# Fitting a nanobody to an acidic, helical face of a PTS EIIB protein

The site on this phosphotransferase system (PTS) EIIB protein from Arcanobacterium mixes acidic side chains with leucines and alanines. A binder has to cover the greasy parts without stripping water from carboxylates and leaving them unpartnered. All structures and binding effects here are computed, with no experimental measurements behind them.

Target sequence: MNELAEDFVLGLGGAENIIEAVPAYTRIRIEVGSIGAVNEDLLRAAGAHGVVRQKHYIQLIVGPSADELARAICDLIVA

Starting binder, a 123-residue nanobody: QVQLVESGGGLVQAGGSLRLSCAASGSISSKGIKGWYRQAPGKERELVAAILISGNTTYADSVKGRFTISRDNAKNTVYLQMNSLKPEDTAVYYCNFPFLRPVGGLNPGEEYWGKGTPVTVSS

This is the structural model for those sequences.
């Protein structure tokens, strides 16, 4: 989980680009500082089944581990 | 200061195989996404393969099934096994190693590139 979360953090443009990660169902809604720093190809390689861009938010479709992954991402950005 | 040294290139007949290596030295983190890129004359540098922190891999469509990326994190080394080589694979191959920035944490920064190793595949 931690290494997978690290891949997602890099695909989201790095820890400094991530403002918030909130899980819901099989998705994680991520507020970012710069949408242009988000690398969708890396997010898919990391395991995202879908990536939806919305202004300053990214919706990651990651499946049943969404809660655990969101928690791991949040732990990486506060460190 | 970081140095990347690619090796293993050369001249090979179509259908042949080569194994590229790239070793990193200096104050680079071994953690990060490592990749192989290539540039043919007159073309832009393109991603060939990448290996993520988790070990997940991604490949350009043109090399899927023929190339395999791998790594040895203890040696700060990444490899590219190239099988079933075609003349279209002729290029200078470059490795790219992890992002480092002045601030800590997992943040993209300046990419480190090697000098490249030329690969020529003859028909």
């Amino acid at each position: 989980m931690n290494e997978l979360a690290e891949d997602f953090v890099l695909g989201l443009g790095g820890a400094e680009n991530i403002i918030e990660a909130v899980p819901a169902y099989t998705r994680i809604r991520i507020e970012v500082g710069s949408i242009g720093a988000v690398n969708e190809d890396l997010l898919r390689a990391a395991g995202a089944h879908g990536v939806v861009r919305q202004k300053h938010y990214i919706q990651l479709i990651v499946g049943p581990s969404a809660d655990e992954l969101a928690r791991a991402i949040c732990d990486l950005i506060v460190a | 200061q970081v140095q990347l040294v690619e090796s293993g290139g050369g001249l090979v007949q179509a259908g042949g195989s080569l194994r590229l290596s790239c070793a990193a030295s200096g104050s680079i983190s071994s953690k990060g996404i490592k990749g192989w890129y290539r540039q043919a004359p007159g073309k832009e540098r393109e991603l060939v393969a990448a290996i993520l922190i988790s070990g997940n891999t991604t490949y350009a469509d043109s090399v899927k099934g023929r190339f395999t990326i791998s790594r040895d994190n203890a040696k700060n080394t990444v490899y590219l096994q190239m099988n079933s080589l075609k003349p279209e694979d002729t290029a200078v191959y470059y490795c790219n190693f992890p992002f480092l920035r002045p601030v800590g944490g997992l943040n993209p920064g300046e990419e480190y590139w090697g000098k490249g190793t030329p690969v020529t595949v003859s028909s």

Numbering runs sequentially along each chain, without an antibody scheme. Changes are always in the binder, and each variant is compared with the running best, initially the starting design.

## The CDR3 loop

The G109A variant is built from the running best, and its predicted binding is neither stronger nor weaker. Neither glycine nor alanine makes lasting contact with the target, so the added methyl probably has nothing to act on. The starting design stays.

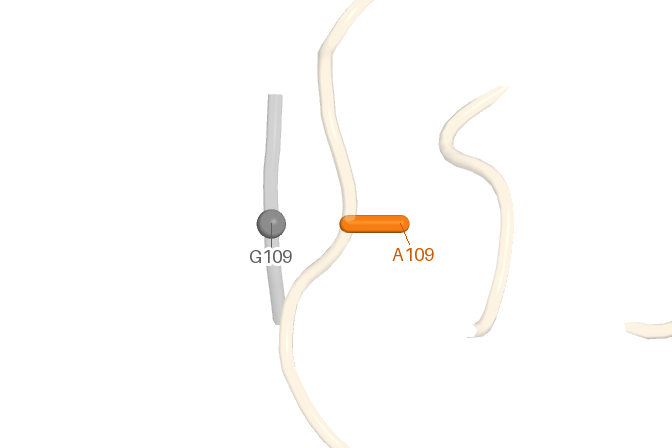
G109A, with no target residue near enough to draw; close-ups show old side chains in gray, new ones in orange and target residues in blue. These views use one predicted model apiece and draw its polar contacts as dashes; the text counts only contacts that most of the models share.

L106A weakens predicted binding. The leucine lies against target E6, V9, L10 and L76 and shares a backbone hydrogen bond with A15. Alanine keeps none of this, the binder repositions, and neighboring N107 loses its hold on target A15 and E16. The large hydrophobic side chain seems to anchor this stretch of loop, and it stays.

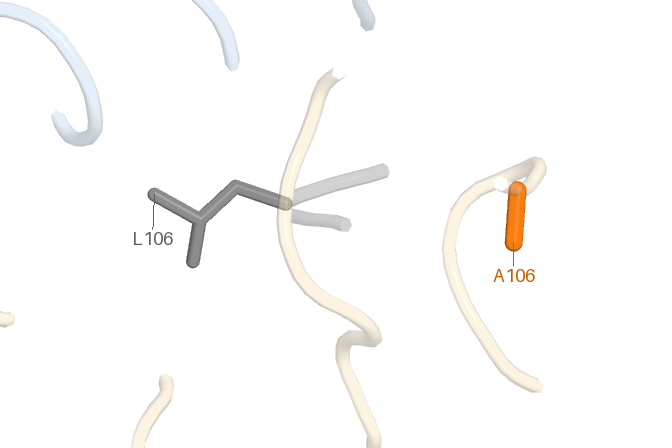
L106A, with the old binder overlaid on the new pose and no target residue in drawing range.

## CDR1 and CDR2 against the helices

Next comes I33V with L52Y and S54N; the predicted verdict is strongly detrimental. In the running best, I33 covers target L10 and L42, L52 rests on D7, A45 and A46, and S54 touches E3 and L4 while hydrogen bonding to D7 through both backbone and side chain. The variant cannot be placed reliably, so its contacts are unknown. Tyrosine and asparagine may crowd a close fit. The set is dropped.

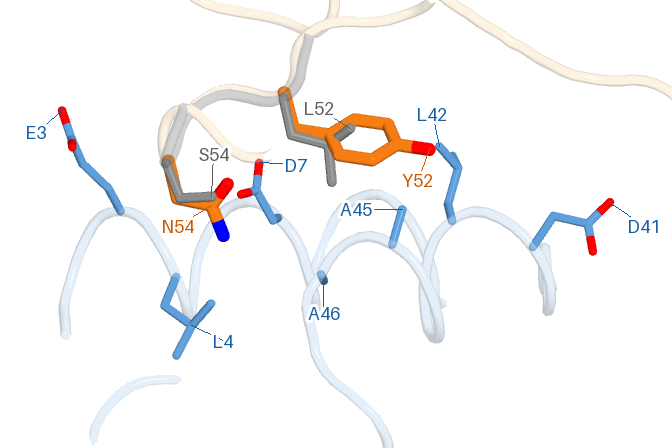
L52Y and S54N overlaid on the earlier pose, with target E3, L4, D7, D41, L42, A45 and A46.

Introduced together, S54F, R101H and N107S greatly impair predicted binding, and are dropped. R101 has no regular target partner, but S54 bonds to target D7 and N107 to the backbone of A15 and E16. No trustworthy complex emerges. Phenylalanine cannot replace the serine hydroxyl, and serine may be too short to replace asparagine, so there are at least two suspects.

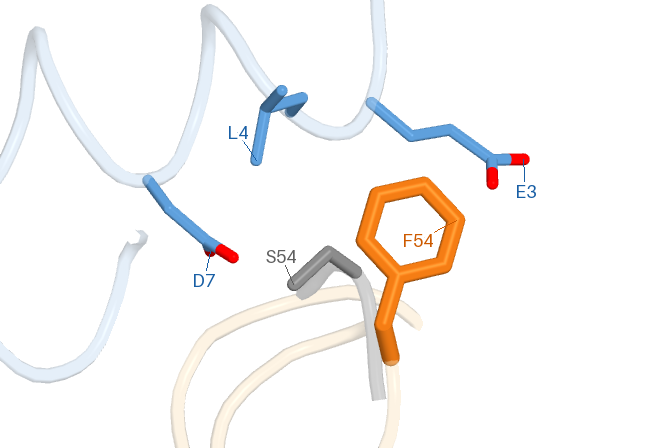
S54F beside target E3, L4 and D7.

The I33K, S54K, P108F variant is predicted to be a much weaker binder, and is set aside. Its placement is also uncertain. Lysines look attractive for an acidic target, but K33 puts a charge where isoleucine meets two target leucines, and K54 replaces a compact partner for D7. P108, which touches target G13, becomes much bulkier too. Local fit may matter more than overall charge.

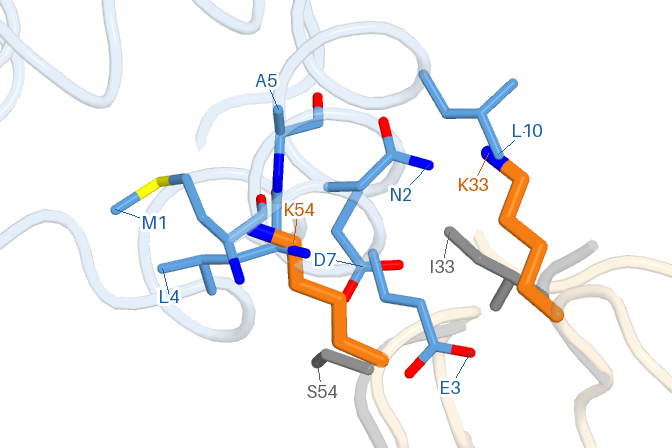
S54K and I33K overlaid on the earlier pose, with target M1 through A5, D7 and L10.

I33H, L52S and N107L sharply weaken modelled binding, again leaving no dependable pose, so the starting design stands. S54 is intact this time and evidently cannot hold the interface alone. Two hydrophobic contact residues become polar while a hydrogen-bonding one becomes hydrophobic, and any of these mismatches could contribute.

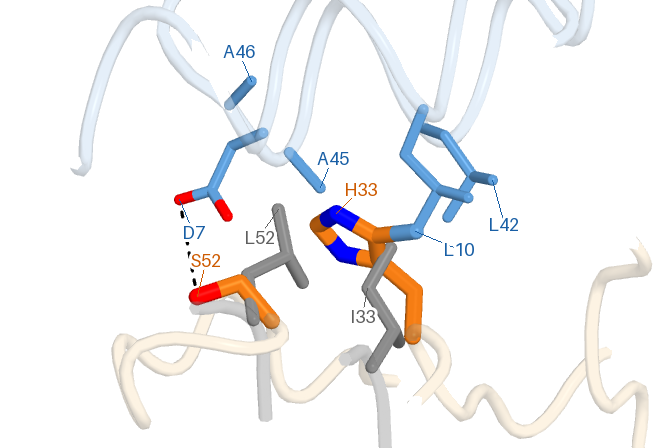
I33H and L52S near target D7, L10, L42, A45 and A46.

## The rim and the patch around target L10

For T58V, P102R and P108V, the computed verdict is beneficial. V58 sits against target A45 as threonine did. R102 reaches target A79, which proline did not, and hydrogen bonds to its backbone. V108 gives up the G13 contact and only grazes E16.

The binder also settles differently. Framework Y37 bonds to target N39, L47 meets D41 and I53 leans on D7, while K31 and L106 lose packing against E6 and I53 leaves L10. Removing two prolines may let CDR3 rearrange, but no single change can take credit. All three enter the running best.

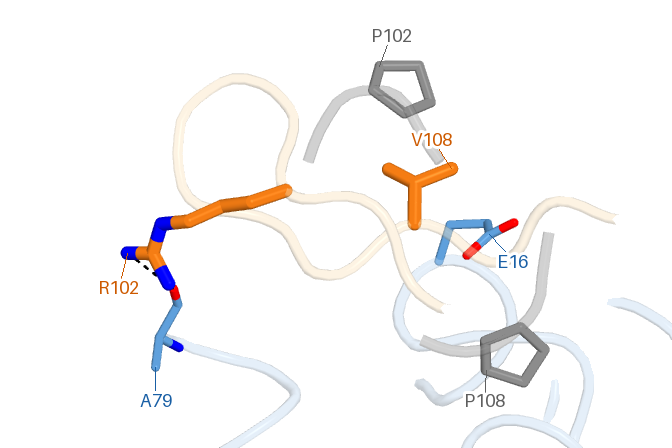
P108V and P102R with target E16 and A79, the old binder overlaid on the new pose.

Combining S54P, P98D and R102M impairs predicted binding, and none is kept. Proline has neither an amide hydrogen nor a hydroxyl, and both bonds to target D7 disappear, leaving a contact with E3. D98 brings a charge against hydrophobic L10, and M102 touches A79 without bonding to it. Binder L52, N56 and L100 each lose a contact too. The unpartnered D7 is a plausible cause, though not an isolated one.

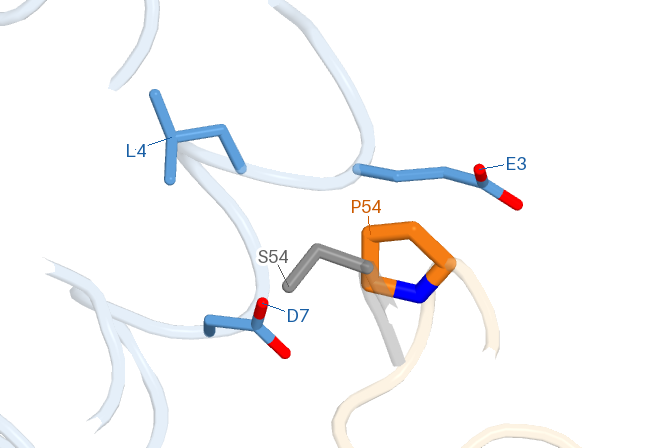
S54P beside target E3, L4 and D7.

The I53H, P98Y, R102I variant is expected to bind about as well as the running best, which stays. H53 keeps the backbone bond to target D7 and adds a bond to E6. Y98 covers L10 and L42 and bonds to the L10 backbone, where proline only brushes L10. I102 touches A79 without arginine's bond, and CDR3 gains contacts with I77. However, binder K31 loses its salt bridge to E6 and Y37 its bond to N39, so gains and losses may cancel.

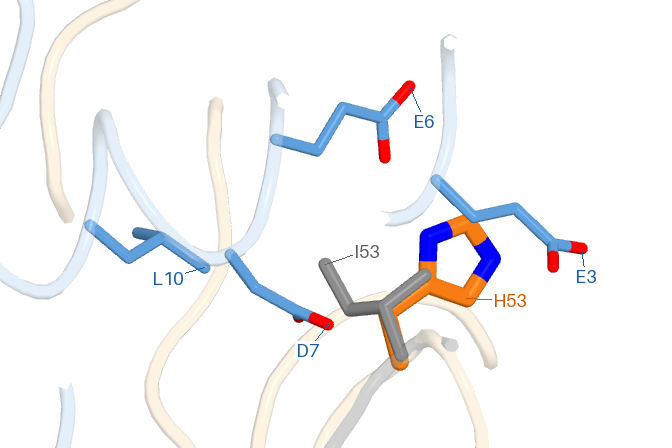
I53H with target E3, E6, D7 and L10.

F99V, G105Y and V108S greatly weaken predicted binding and are discarded. The old residues only skim the target, F99 at L10, G105 at V78 and A79, and V108 at E16, and their replacements make no lasting contact. The wider losses look more telling: binder Y37 loses N39, L100 loses V9, and N107 loses its backbone bond with A15. These positions may shape the loop, perhaps through backbone angles that only glycine adopts easily.

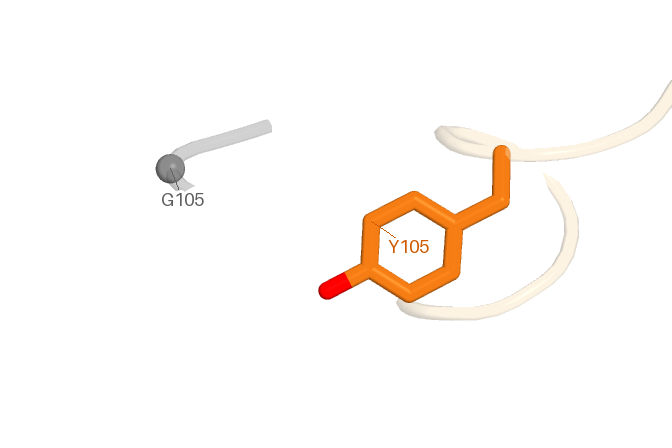
G105Y, with the old binder overlaid on the new pose and no target residue close enough to show.

For P98L alone, the predicted verdict is beneficial, and it joins the running best. Leucine rests properly against target L10, which proline hardly reaches. Meanwhile, packing against target D7 passes from binder I53 to I33. Covering a leucine with another aliphatic side chain is a likely source of the gain, although releasing proline's backbone constraint may also help.

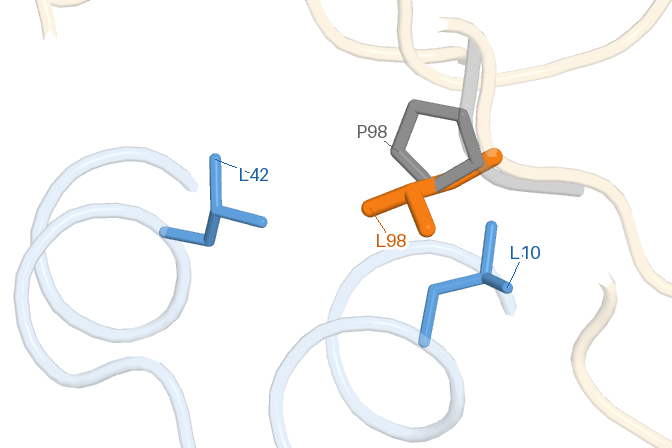
P98L beside target L10 and L42.

## The contacts along the target's first helix

Introduced together, S54T, F99Y and L106F have no clear effect on predicted binding and are not retained. Threonine keeps both bonds to target D7 and adds contact with E3 and L4, consistent with a need for a small hydroxyl side chain. Y99 skims L10 just as phenylalanine does. L106 by now lies against target I77, which F106 only brushes. Binder I53 regains packing on D7, while V108 loses E16.

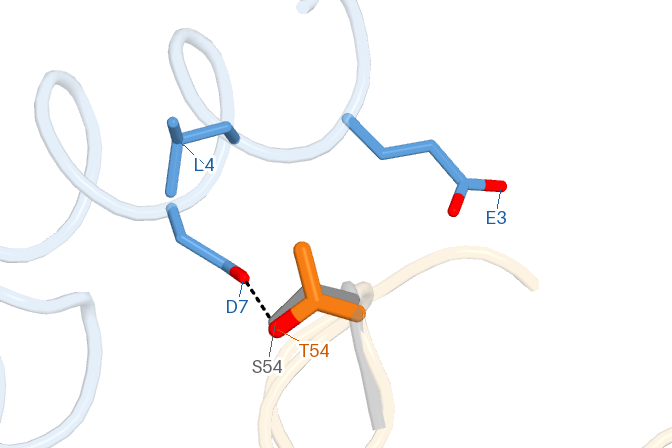
S54T with target E3, L4 and D7.

The I53N, S54F, L98M variant is a far weaker binder in the model, and is dropped. N53 trades packing against target E6 for a hydrogen bond, and M98 covers both L10 and L42. F54 touches L4 and keeps the backbone bond to D7, but the side-chain bond is gone. Binder K31 loses its E6 salt bridge, and V108 its E16 contact. Every variant lacking a hydroxyl at 54 fares worse, which implicates that loss, though other changes always accompany it.

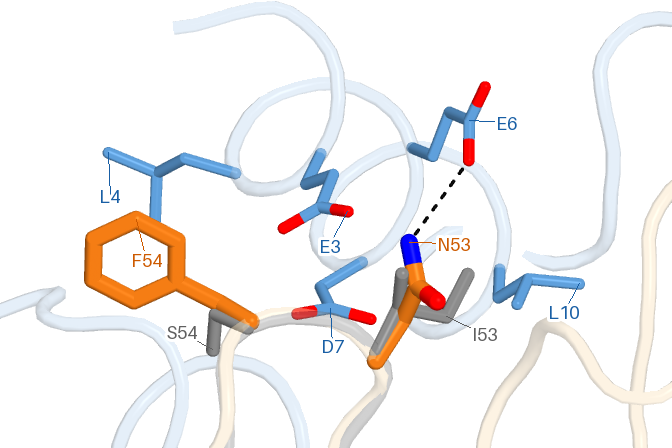
I53N and S54F with target E3, L4, E6, D7 and L10.

## CDR3 and the edges of the site

G109A, tried on the current running best, leaves predicted binding essentially unchanged and is not adopted. Position 109 now hydrogen bonds to target E16, but through its backbone, which alanine supplies as well as glycine.

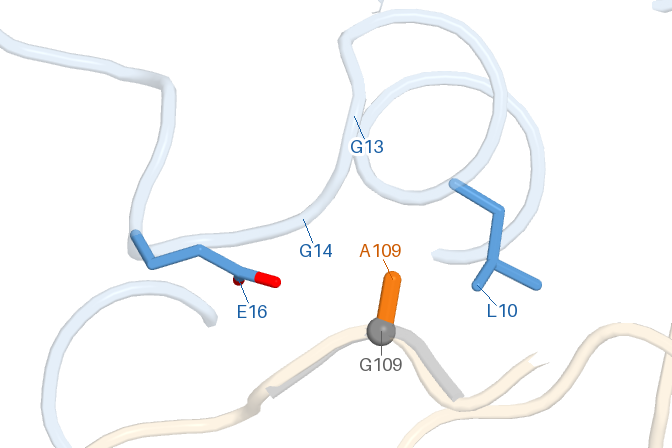
G109A near target L10, G13, G14 and E16.

For L100V, the computed verdict is detrimental, so leucine stays. It spans target E6, V9 and L10, whereas the shorter valine reaches only L10. Binder K31 gains packing against E6, but I33 loses D7 and V108 loses E16. Both side chains are hydrophobic, so reach appears to be what matters.

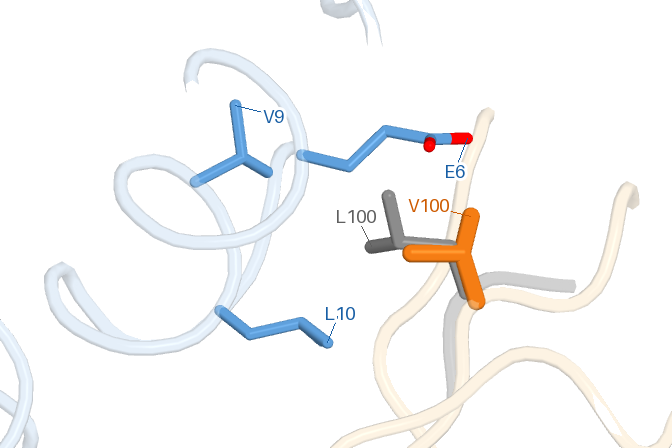
L100V against target E6, V9 and L10.

Introduced together, G32N, R102P and G109A improve predicted binding and are carried into the running best. Position 32 stays out of regular contact, the restored P102 touches target A79 as arginine does, and A109 keeps the backbone bond to E16. The new contacts come from binder N107, which gains a backbone bond with target I77 and rests against A79. Since G109A alone is neutral, the other changes or the combination probably account for the gain, perhaps by stiffening the loops.

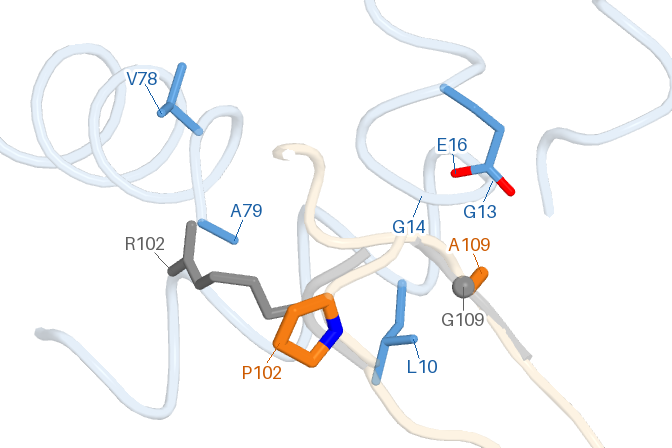
G109A and R102P with target L10, G13, G14, E16, V78 and A79.

The V108H variant is built from this running best, and is predicted to be neither stronger nor weaker. Histidine lies against target E16 as valine does, without adding a hydrogen bond. The position seems to tolerate either, and valine remains.

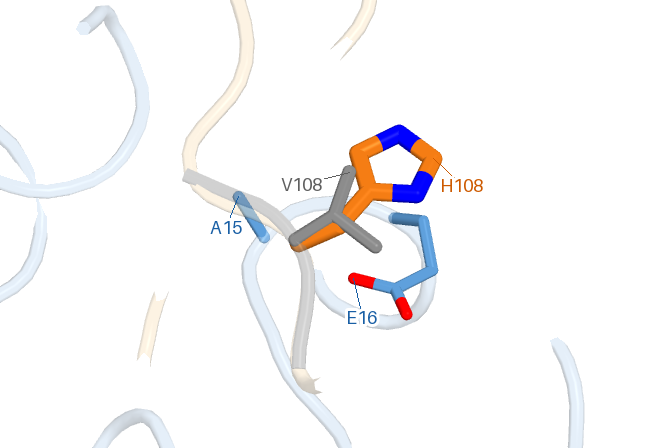
V108H beside target A15 and E16.

T57S leaves modelled binding about the same, so threonine stays. Both residues only graze target A45, so the missing methyl probably contributes little.

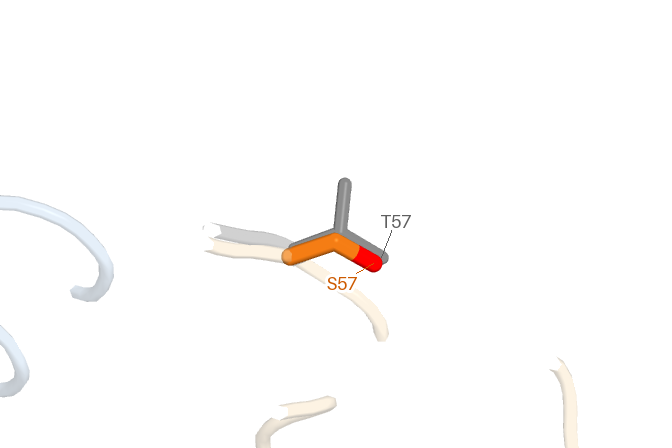
T57S, with no target residue near enough to be drawn.

## The whole interface

The overall best design carries G32N, T58V, P98L, P108V and G109A, with position 102 back at its original proline. It is predicted to bind far better than the start, and its interface is modelled with confidence.

Final sequence: QVQLVESGGGLVQAGGSLRLSCAASGSISSKNIKGWYRQAPGKERELVAAILISGNTVYADSVKGRFTISRDNAKNTVYLQMNSLKPEDTAVYYCNFLFLRPVGGLNVAEEYWGKGTPVTVSS

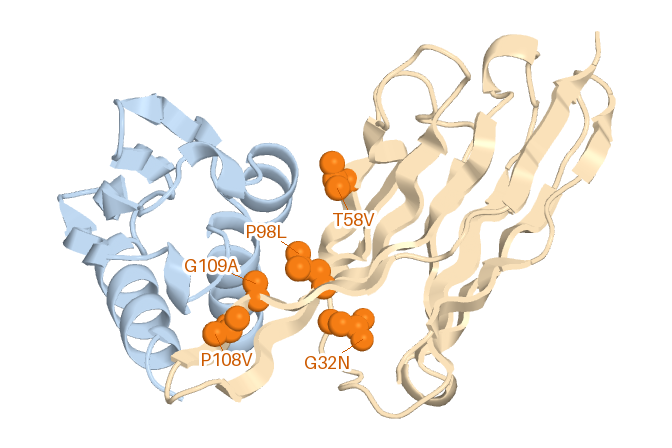
The final complex, with the target in pale blue, the binder in pale orange and side chains that differ from the start as orange spheres.

The predictions favor aliphatic cover around target L10, supplied by binder I33, L98 and L100. Single changes support leucine over proline at 98 and over valine at 100. Binder L52 and V58 cover the area around target A45, with N56 bonding to its backbone.

The acidic residues appear to want precisely placed partners. Target D7 takes backbone bonds from binder 53 and 54 plus a small hydroxyl side chain at 54, serine or possibly threonine, while target E6 pairs with binder K31.

In CDR3, the predictions favor a large hydrophobic residue at 106, which beats alanine in the starting pose and ends up against target I77. Around it, G105, N107 and A109 hydrogen bond to target A79, A15, L76, I77 and E16, mostly through backbone atoms. Positions 57, 108 and 109 accept the substitutions tried singly.

The clearest thing to avoid is shortening L100 or L106. On evidence from combined changes only, the predictions also discourage losing the hydroxyl at 54, putting polar or charged residues at 33, replacing L52 or N107, and adding bulk at G105.